A nanobody against primosomal protein N, step by step

Our starting design is a nanobody that lies across a helix and a proline-rich loop of its target, the primosomal protein N C-terminal domain-containing protein from an Acidobacteriota bacterium.

The target: MHYPPSTALANVIAQHAKLEEAARVATEIGKFLERLDAPEQRIKVLGPTPAPLARIEGRYRIQFLLKSISRARLHEVLRRLADECDRQGIPPQSVMIDMDPVSIM

The starting nanobody: QVQLVESGGGLVQAGGSLRLSCTASGRTSSPFLMAWFRQAPGKEREFLATVFWPGGSTYYMDSVKGRFTISRDKGKNTVYLQMDSLKPEDTAVYYCTAVYVDDGAKQYWGQGTQVTVSS

Backbone model:
Amino acid sequence: MHYPPSTALANVIAQHAKLEEAARVATEIGKFLERLDAPEQRIKVLGPTPAPLARIEGRYRIQFLLKSISRARLHEVLRRLADECDRQGIPPQSVMIDMDPVSIM
Amino acid sequence: QVQLVESGGGLVQAGGSLRLSCTASGRTSSPFLMAWFRQAPGKEREFLATVFWPGGSTYYMDSVKGRFTISRDKGKNTVYLQMDSLKPEDTAVYYCTAVYVDDGAKQYWGQGTQVTVSS
Repeated sequence: MHYPPSTALANVIAQHAKLEEAARVATEIGKFLERLDAPEQRIKVLGPTPAPLARIEGRYRIQFLLKSISRARLHEVLRRLADECDRQGIPPQSVMIDMDPVSIM
Repeated sequence: QVQLVESGGGLVQAGGSLRLSCTASGRTSSPFLMAWFRQAPGKEREFLATVFWPGGSTYYMDSVKGRFTISRDKGKNTVYLQMDSLKPEDTAVYYCTAVYVDDGAKQYWGQGTQVTVSS
């Protein structure tokens, strides 16, 4: 209790070979993130932004950075995001989620 | 049903500057992003820079980073490309594109504006 809680981070990346499809996936992710966290407002969502290498491996990439002092809340939101992407038929390779190493362990 | 009109191209000496503009019209909604591409004779069209309407974030390819600046006038659905320190290698047709996502994802292209950089 002598120091502030650590901040949990996640990158959520929409990617596709076609720019308009990457944008569509990013828009759906953004809408879903807003809906999932609206009652709690515990997740700070930064983005959408272009990824640092907007066309790595022939794909356009658009990212969101998610920040929270509640690791449990962040994990719950990301799990539900993954489930919703699957339900909507968004290909797994079009959405990547990178957790900080401490949260993954 | 979206029209993109580029302007600002022309002839400039190496080391000079040009400012391109492009306005998207034909929809009541705003684009999700606008971007600039270019195509030199005999080469494939290459992506240069983009600006997002949500948040205004920008991205640049390494070939133009530090020399080109993309910006937007959000209310006018207009994107700009300020091109400084121009090189003969920048000679190309410059194309504006806009992506809309409010009724399915659709990408629209302008007709292009010629930029010629003389040595």

CDR3 rests on the target's helix, from Leu19 to Thr27, CDR2 follows the loop from Pro48 to Ala54, and CDR1 reaches both. Numbering is sequential along each chain. The structures and binding outcomes are all computed, so take them as plausible guesses rather than measurements. A script picks the changes, and each step starts from the best design so far, the current lead.

We begin with Phe52Ile in CDR2, where the ring lies against the target's Pro48, Thr49, Pro50 and Ile62. In predicted binding, variant and current lead tie, so the lead stays. Isoleucine reaches the same residues, which suggests that a smaller hydrophobic group can do the ring's job.

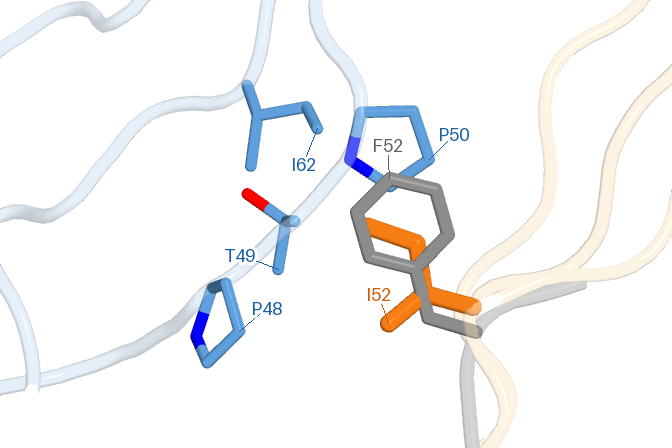
Phe52Ile beside target Pro48, Thr49, Pro50 and Ile62, with the old side chain gray, the new one orange and the target blue. Only one of the repeated predictions is pictured each time, with dashes for its possible hydrogen bonds; the discussion ignores those that don't recur across predictions.

Now take Phe32Ile/Phe52Tyr/Tyr59Leu. The binder's Phe32 touches target Ala23 and Pro48, Phe52 sits on the loop, and Tyr59 covers Pro50, Ala51, Pro52 and Ala54. Swapped into the current lead, the trio severely impairs predicted binding. No reliable placement emerges, so we cannot say which of these altered aromatic positions is responsible.

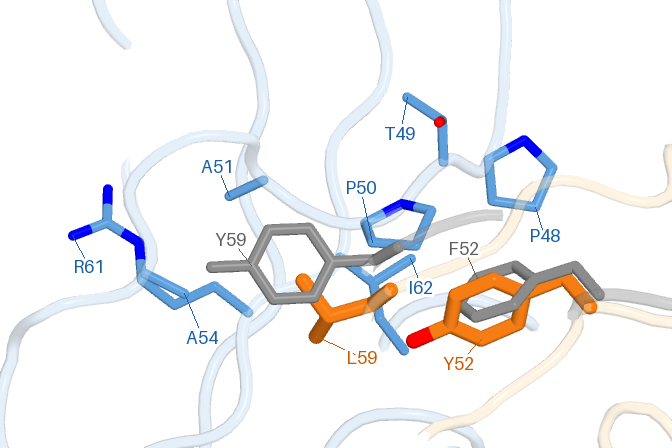
Phe52Tyr/Tyr59Leu near target Pro48 through Ala51, Ala54, Arg61 and Ile62.

Next comes Ser30Thr/Tyr59Leu/Val101Thr. Ser30 has no lasting contact, Tyr59 lies along the loop, and Val101 meets the target's Ala23 and Thr27. This form is predicted to grip more tightly and becomes the current lead. Thr30 stays free, and Leu59 keeps Pro50 through Pro52 but gives up Ala54. Threonine, shaped like valine, preserves the packing at 101 and adds a hydrogen bond to Thr27. That may help, though no change is tested alone.

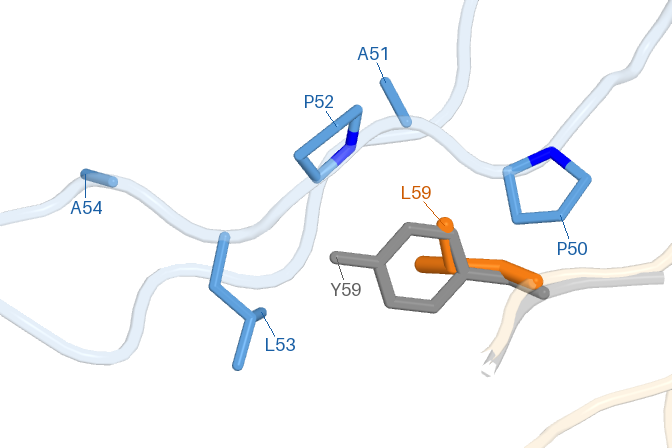
Tyr59Leu beside target Pro50 through Ala54.

In Pro54Val/Gln107Met, the proline rests on target Pro48 and the glutamine on Glu20. The variant's predicted affinity rises above the current lead, and we keep both changes. Val54 makes no regular contact, Met107 reaches Leu19 as well as Glu20, and the binder's Phe32 picks up Ile62. Methionine plausibly suits the greasy Leu19, although losing the proline could also let CDR2 settle differently.

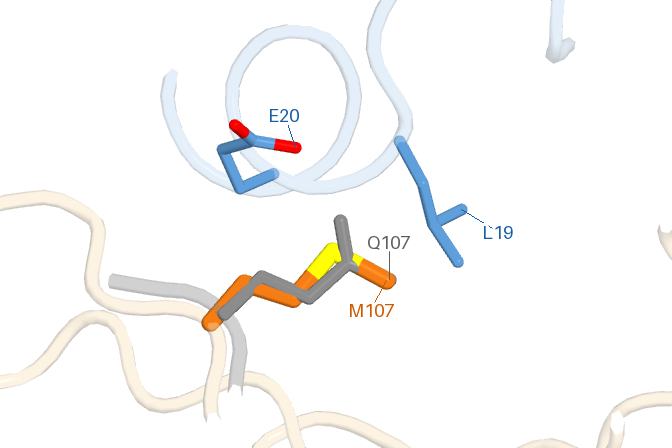
Gln107Met beside target Leu19 and Glu20.

Phe52Gln returns to the ring that covers target Pro48 through Pro50 and Ile62. Against the current lead, the predicted advantage goes overwhelmingly to the lead. The variant finds no convincing position on the target. This is a single change, and the likely lesson is that a polar amide makes a poor partner for proline rings and isoleucine.

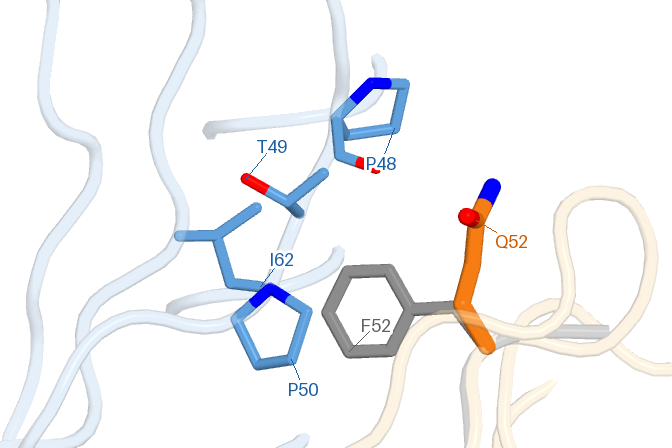
Phe52Gln, overlaid on the earlier pose, with target Pro48 through Pro50 and Ile62.

Consider Phe32Trp/Ser57Gly. Phe32 bridges the target's Ala23, Pro48 and Ile62, while Ser57 leans on Thr49. The pair badly weakens computed binding, and the docking becomes uncertain. Tryptophan may be too large for the space between helix and loop, or glycine may loosen CDR2.

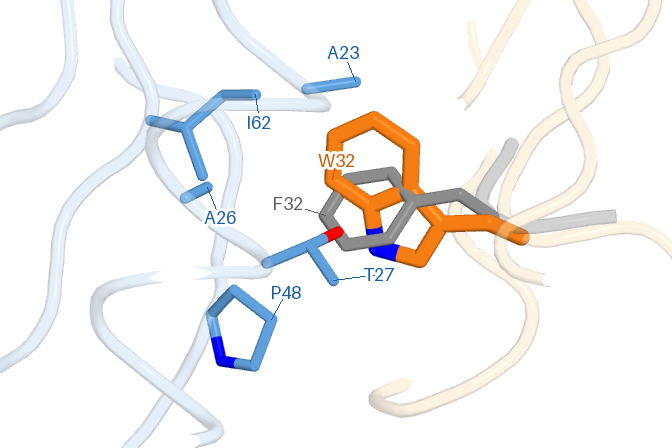
Phe32Trp, overlaid on the earlier pose, with target Ala23, Ala26, Thr27, Pro48 and Ile62.

With Leu33Val/Ser57Glu, we alter the leucine against target Leu19 and the serine against Thr49. This form is expected to hold far less tightly, and it yields no dependable complex to inspect. Valine might fall short of Leu19, and glutamate brings length and charge to an uncharged stretch of loop.

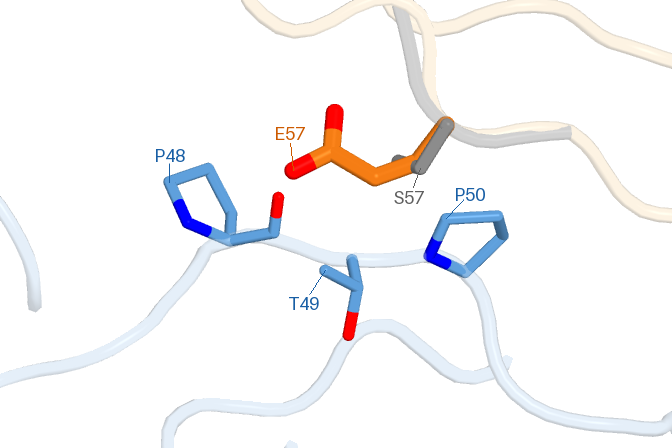
Ser57Glu, overlaid on the earlier pose, with target Pro48 through Pro50.

Phe32Val/Ser57Asp/Ala105Val changes the bridging ring, the serine at Thr49, and a CDR3 alanine lying against target Glu20 and Arg24. Predicted affinity sinks far below the current lead. With no trustworthy pose we can only list suspects: a cavity at 32, a charge at 57, crowding at 105.

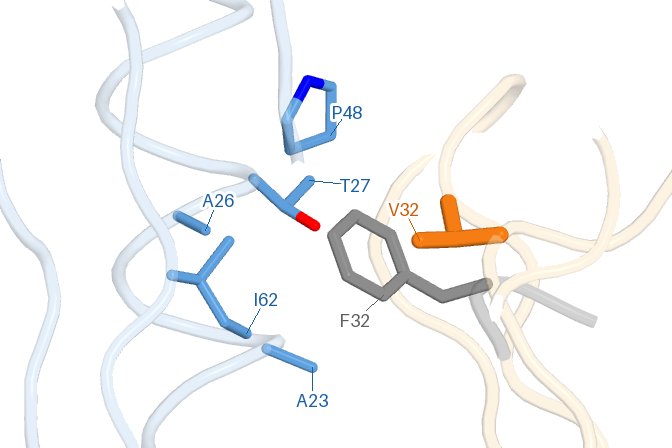
Phe32Val near target Ala23, Ala26, Thr27, Pro48 and Ile62.

Phe52Asn/Ser57Asp replaces two neighbors on the target's loop, the ring over Pro48 through Pro50 and the serine at Thr49. The computed comparison strongly favors the current lead, and the variant has no settled placement. Asparagine echoes the earlier glutamine as an amide facing a nonpolar patch, though the aspartate may share the blame.

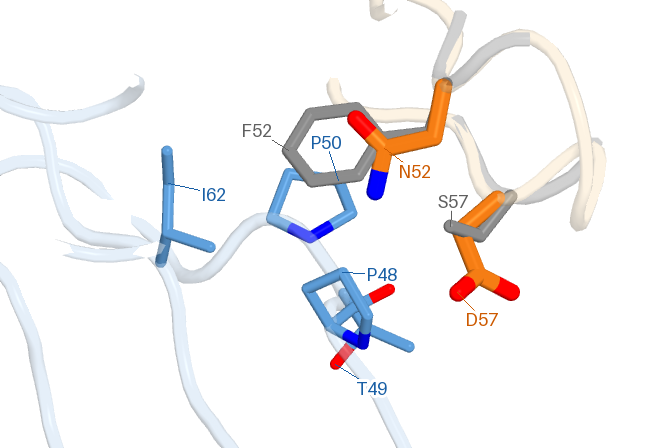
Phe52Asn/Ser57Asp, overlaid on the earlier pose, with target Pro48 through Pro50 and Ile62.

Then we have Phe32Ser/Phe52Ile/Thr101Gly. Both rings touch target Pro48 and Ile62, and Thr101 hydrogen bonds to Thr27. Together the changes sharply reduce predicted binding and leave the pose unresolved. Serine and glycine strip away much of what faces Ala23 and Thr27, which probably undermines the hold on the helix.

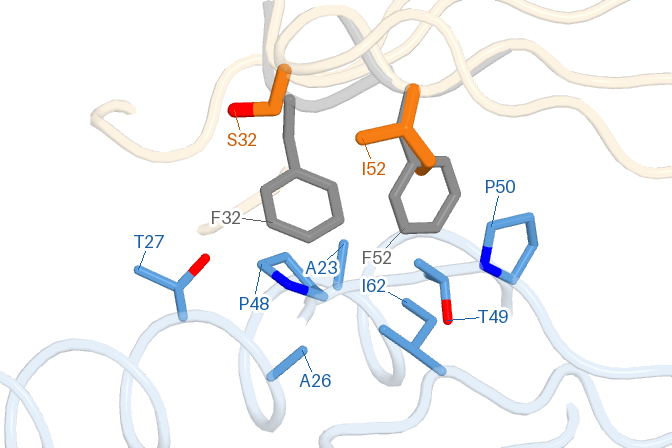
Phe32Ser/Phe52Ile, overlaid on the earlier pose, with target Ala23, Ala26, Thr27, Pro48 through Pro50 and Ile62.

Here is Phe52Ile alone again, now in the current lead, where the ring still touches target Pro48, Thr49, Pro50 and Ile62. This form is modelled to grip more tightly, and it takes the lead. Ile52 keeps just the prolines, while the binder's Phe32 gains Ala26 and its framework Phe47 gains Leu53. Perhaps the smaller side chain lets its neighbors seat more closely. Notice that the same change only tied at the outset, so context matters. It also points to the other two changes as the trouble in the previous step.

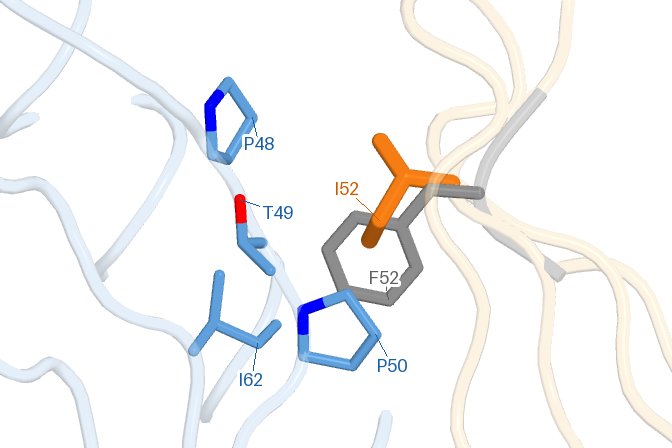
Phe52Ile beside target Pro48 through Pro50 and Ile62.

Leu33Gly/Met107Gln involves two residues that touch the target's Leu19, with the methionine also on Glu20. Predicted affinity drops well below the current lead. Gly33 loses contact, Gln107 keeps only Glu20, and the framework's Phe37 and Phe47 come away from Leu19 and Leu53, respectively. Uncovering Leu19 is the likely cost.

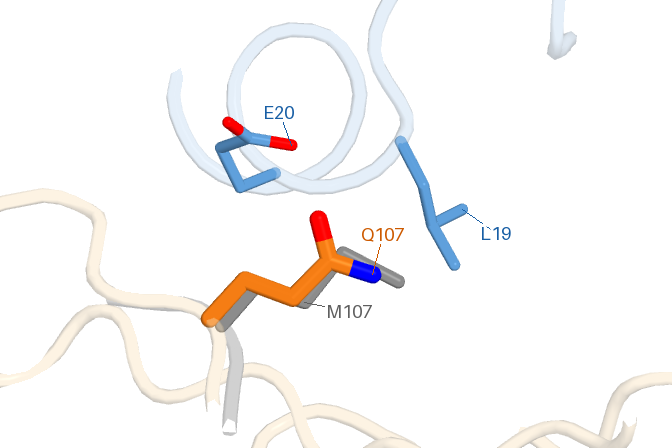
Met107Gln beside target Leu19 and Glu20.

Now Ser57Asp/Thr58Trp/Thr101His. In the current lead, Ser57 touches target Thr49 and hydrogen bonds to the Pro48 backbone, Thr58 grazes Pro50, and Thr101 sits on Ala23 and Thr27. The lead has a large predicted advantage. The variant shifts, with His101 moving along the helix to Gly30, Lys31 and Glu34 and hydrogen bonding to that glutamate. Trp58 still only grazes Pro50, Asp57 disengages, and Leu59 loses Ala51 and Pro52. The new bond apparently cannot repay what is lost on the loop.

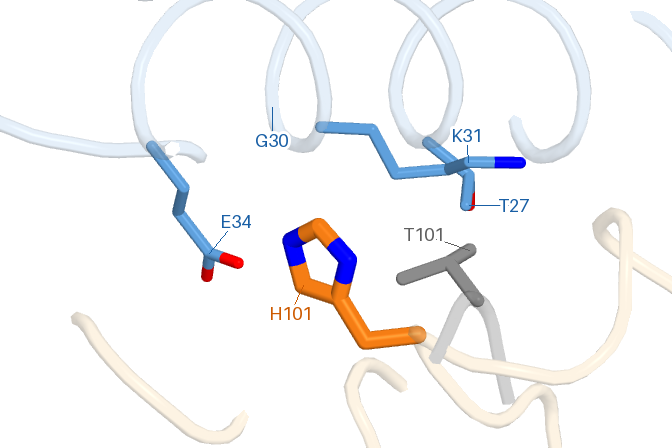
Thr101His, with the old binder overlaid on the new pose, near target Thr27, Gly30, Lys31 and Glu34.

In Phe32Glu/Thr50Ser, the ring spans target Ala23, Ala26, Pro48 and Ile62, and the threonine touches Pro50. The pair greatly impairs modelled binding. The nanobody adopts a different pose, with Glu32 against Gly47 and Ser50 making no lasting contact. A carboxylate is probably unwelcome in that hydrophobic space, though the lost methyl at 50 may count too.

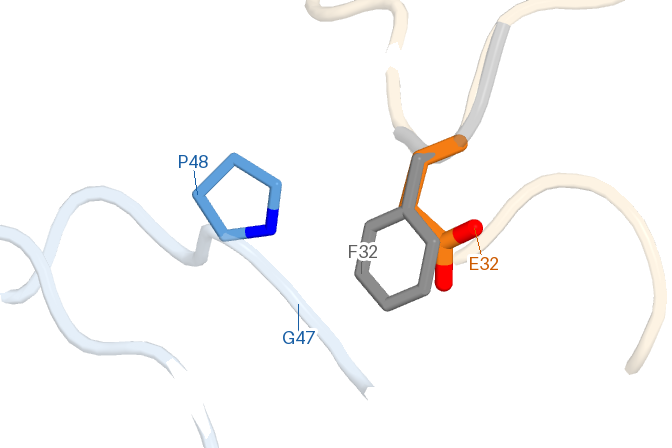
Phe32Glu, with the old binder overlaid on the new pose, near target Gly47 and Pro48.

Ser57Thr/Val99Phe/Thr101Glu changes the residues bonded to target Pro48 and Thr27, plus a valine resting on Leu19 and Glu20. This form is predicted to grip much less tightly. Thr57 and Glu101 still touch Thr49 and Thr27, but both hydrogen bonds are gone. Phe99 leaves Leu19 and lies over Glu20, Ala23 and Arg24, and the binder's Ala105 loses Glu20. Missing bonds and extra bulk could both contribute.

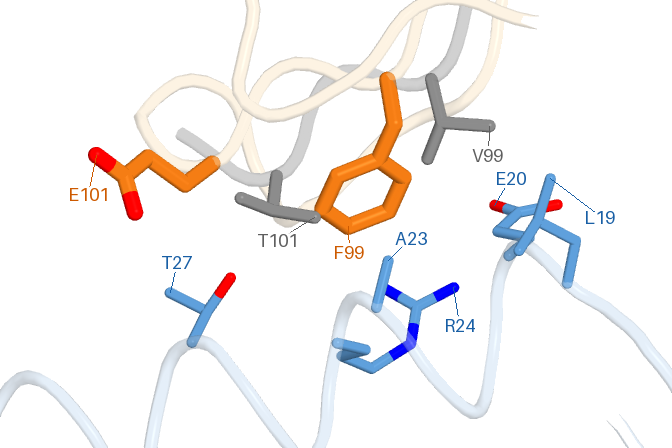
Val99Phe/Thr101Glu beside target Leu19, Glu20, Ala23, Arg24 and Thr27.

Ser57Ile alters only the serine that touches target Thr49 and bonds to the Pro48 backbone. Expected affinity falls far below the current lead. Isoleucine still meets Thr49 but has no hydroxyl to offer, and the binder's Phe32 loses Ala26. This position seems to need both small size and a hydrogen bond donor, which would fit the glycine, acids and bulkier threonine seen earlier.

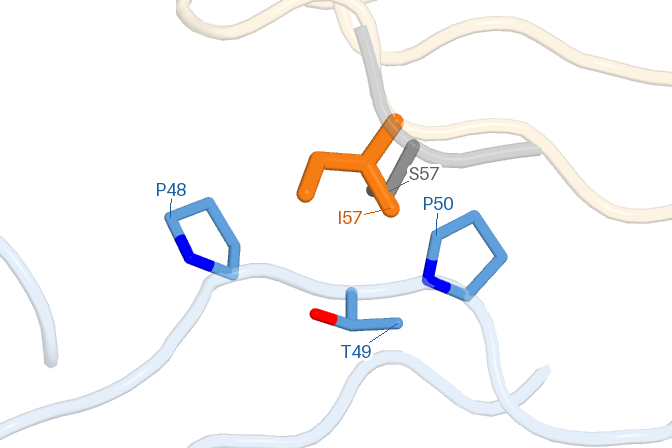
Ser57Ile beside target Pro48 through Pro50.

Take Thr58Leu/Thr101Phe, where the first threonine brushes target Pro50 and the second packs against Ala23 and bonds to Thr27. The prediction heavily favors the current lead, and the variant has no credible pose. Phenylalanine cannot make that bond and may crowd the helix, although the leucine's part remains unknown.

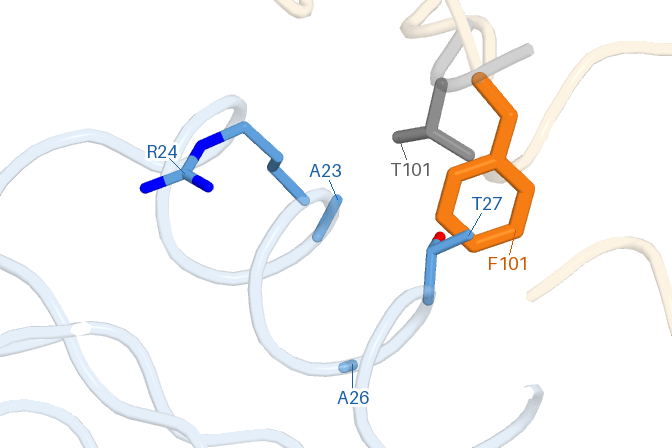
Thr101Phe, overlaid on the earlier pose, with target Ala23, Arg24, Ala26 and Thr27.

The best design overall therefore carries Ser30Thr/Phe52Ile/Pro54Val/Tyr59Leu/Val101Thr/Gln107Met. It is predicted to bind far better than the start, with a confidently modelled interface.

Its sequence: QVQLVESGGGLVQAGGSLRLSCTASGRTSTPFLMAWFRQAPGKEREFLATVIWVGGSTLYMDSVKGRFTISRDKGKNTVYLQMDSLKPEDTAVYYCTAVYTDDGAKMYWGQGTQVTVSS

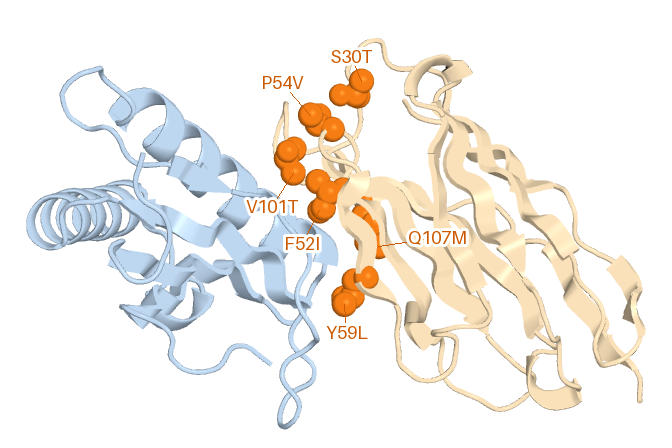
The final complex, with the target pale blue, the binder pale orange and the changed side chains as orange spheres.

So what does this target want? The predictions favor a largely hydrophobic surface spanning its helix and loop. The binder's Phe32 bridges the two, and every variant replacing it fares much worse, though always alongside other changes. Leu33, Phe37, Val99 and Met107 cover the target's Leu19, with little Ala105 against Glu20 and Arg24. Thr50, Ile52 and Leu59 follow the target's prolines, and the framework's Phe47 and Met61 meet Leu53.

The predictions also favor two small hydroxyl side chains, Ser57 for the target's Pro48 backbone and Thr101 for its Thr27. The clearest warnings, each from a single change, are against a polar amide at 52 and a bulky hydrophobe at 57. The combined changes add caution about uncovering Leu19, putting acids at 32, 57 or 101, and pressing large rings against the helix.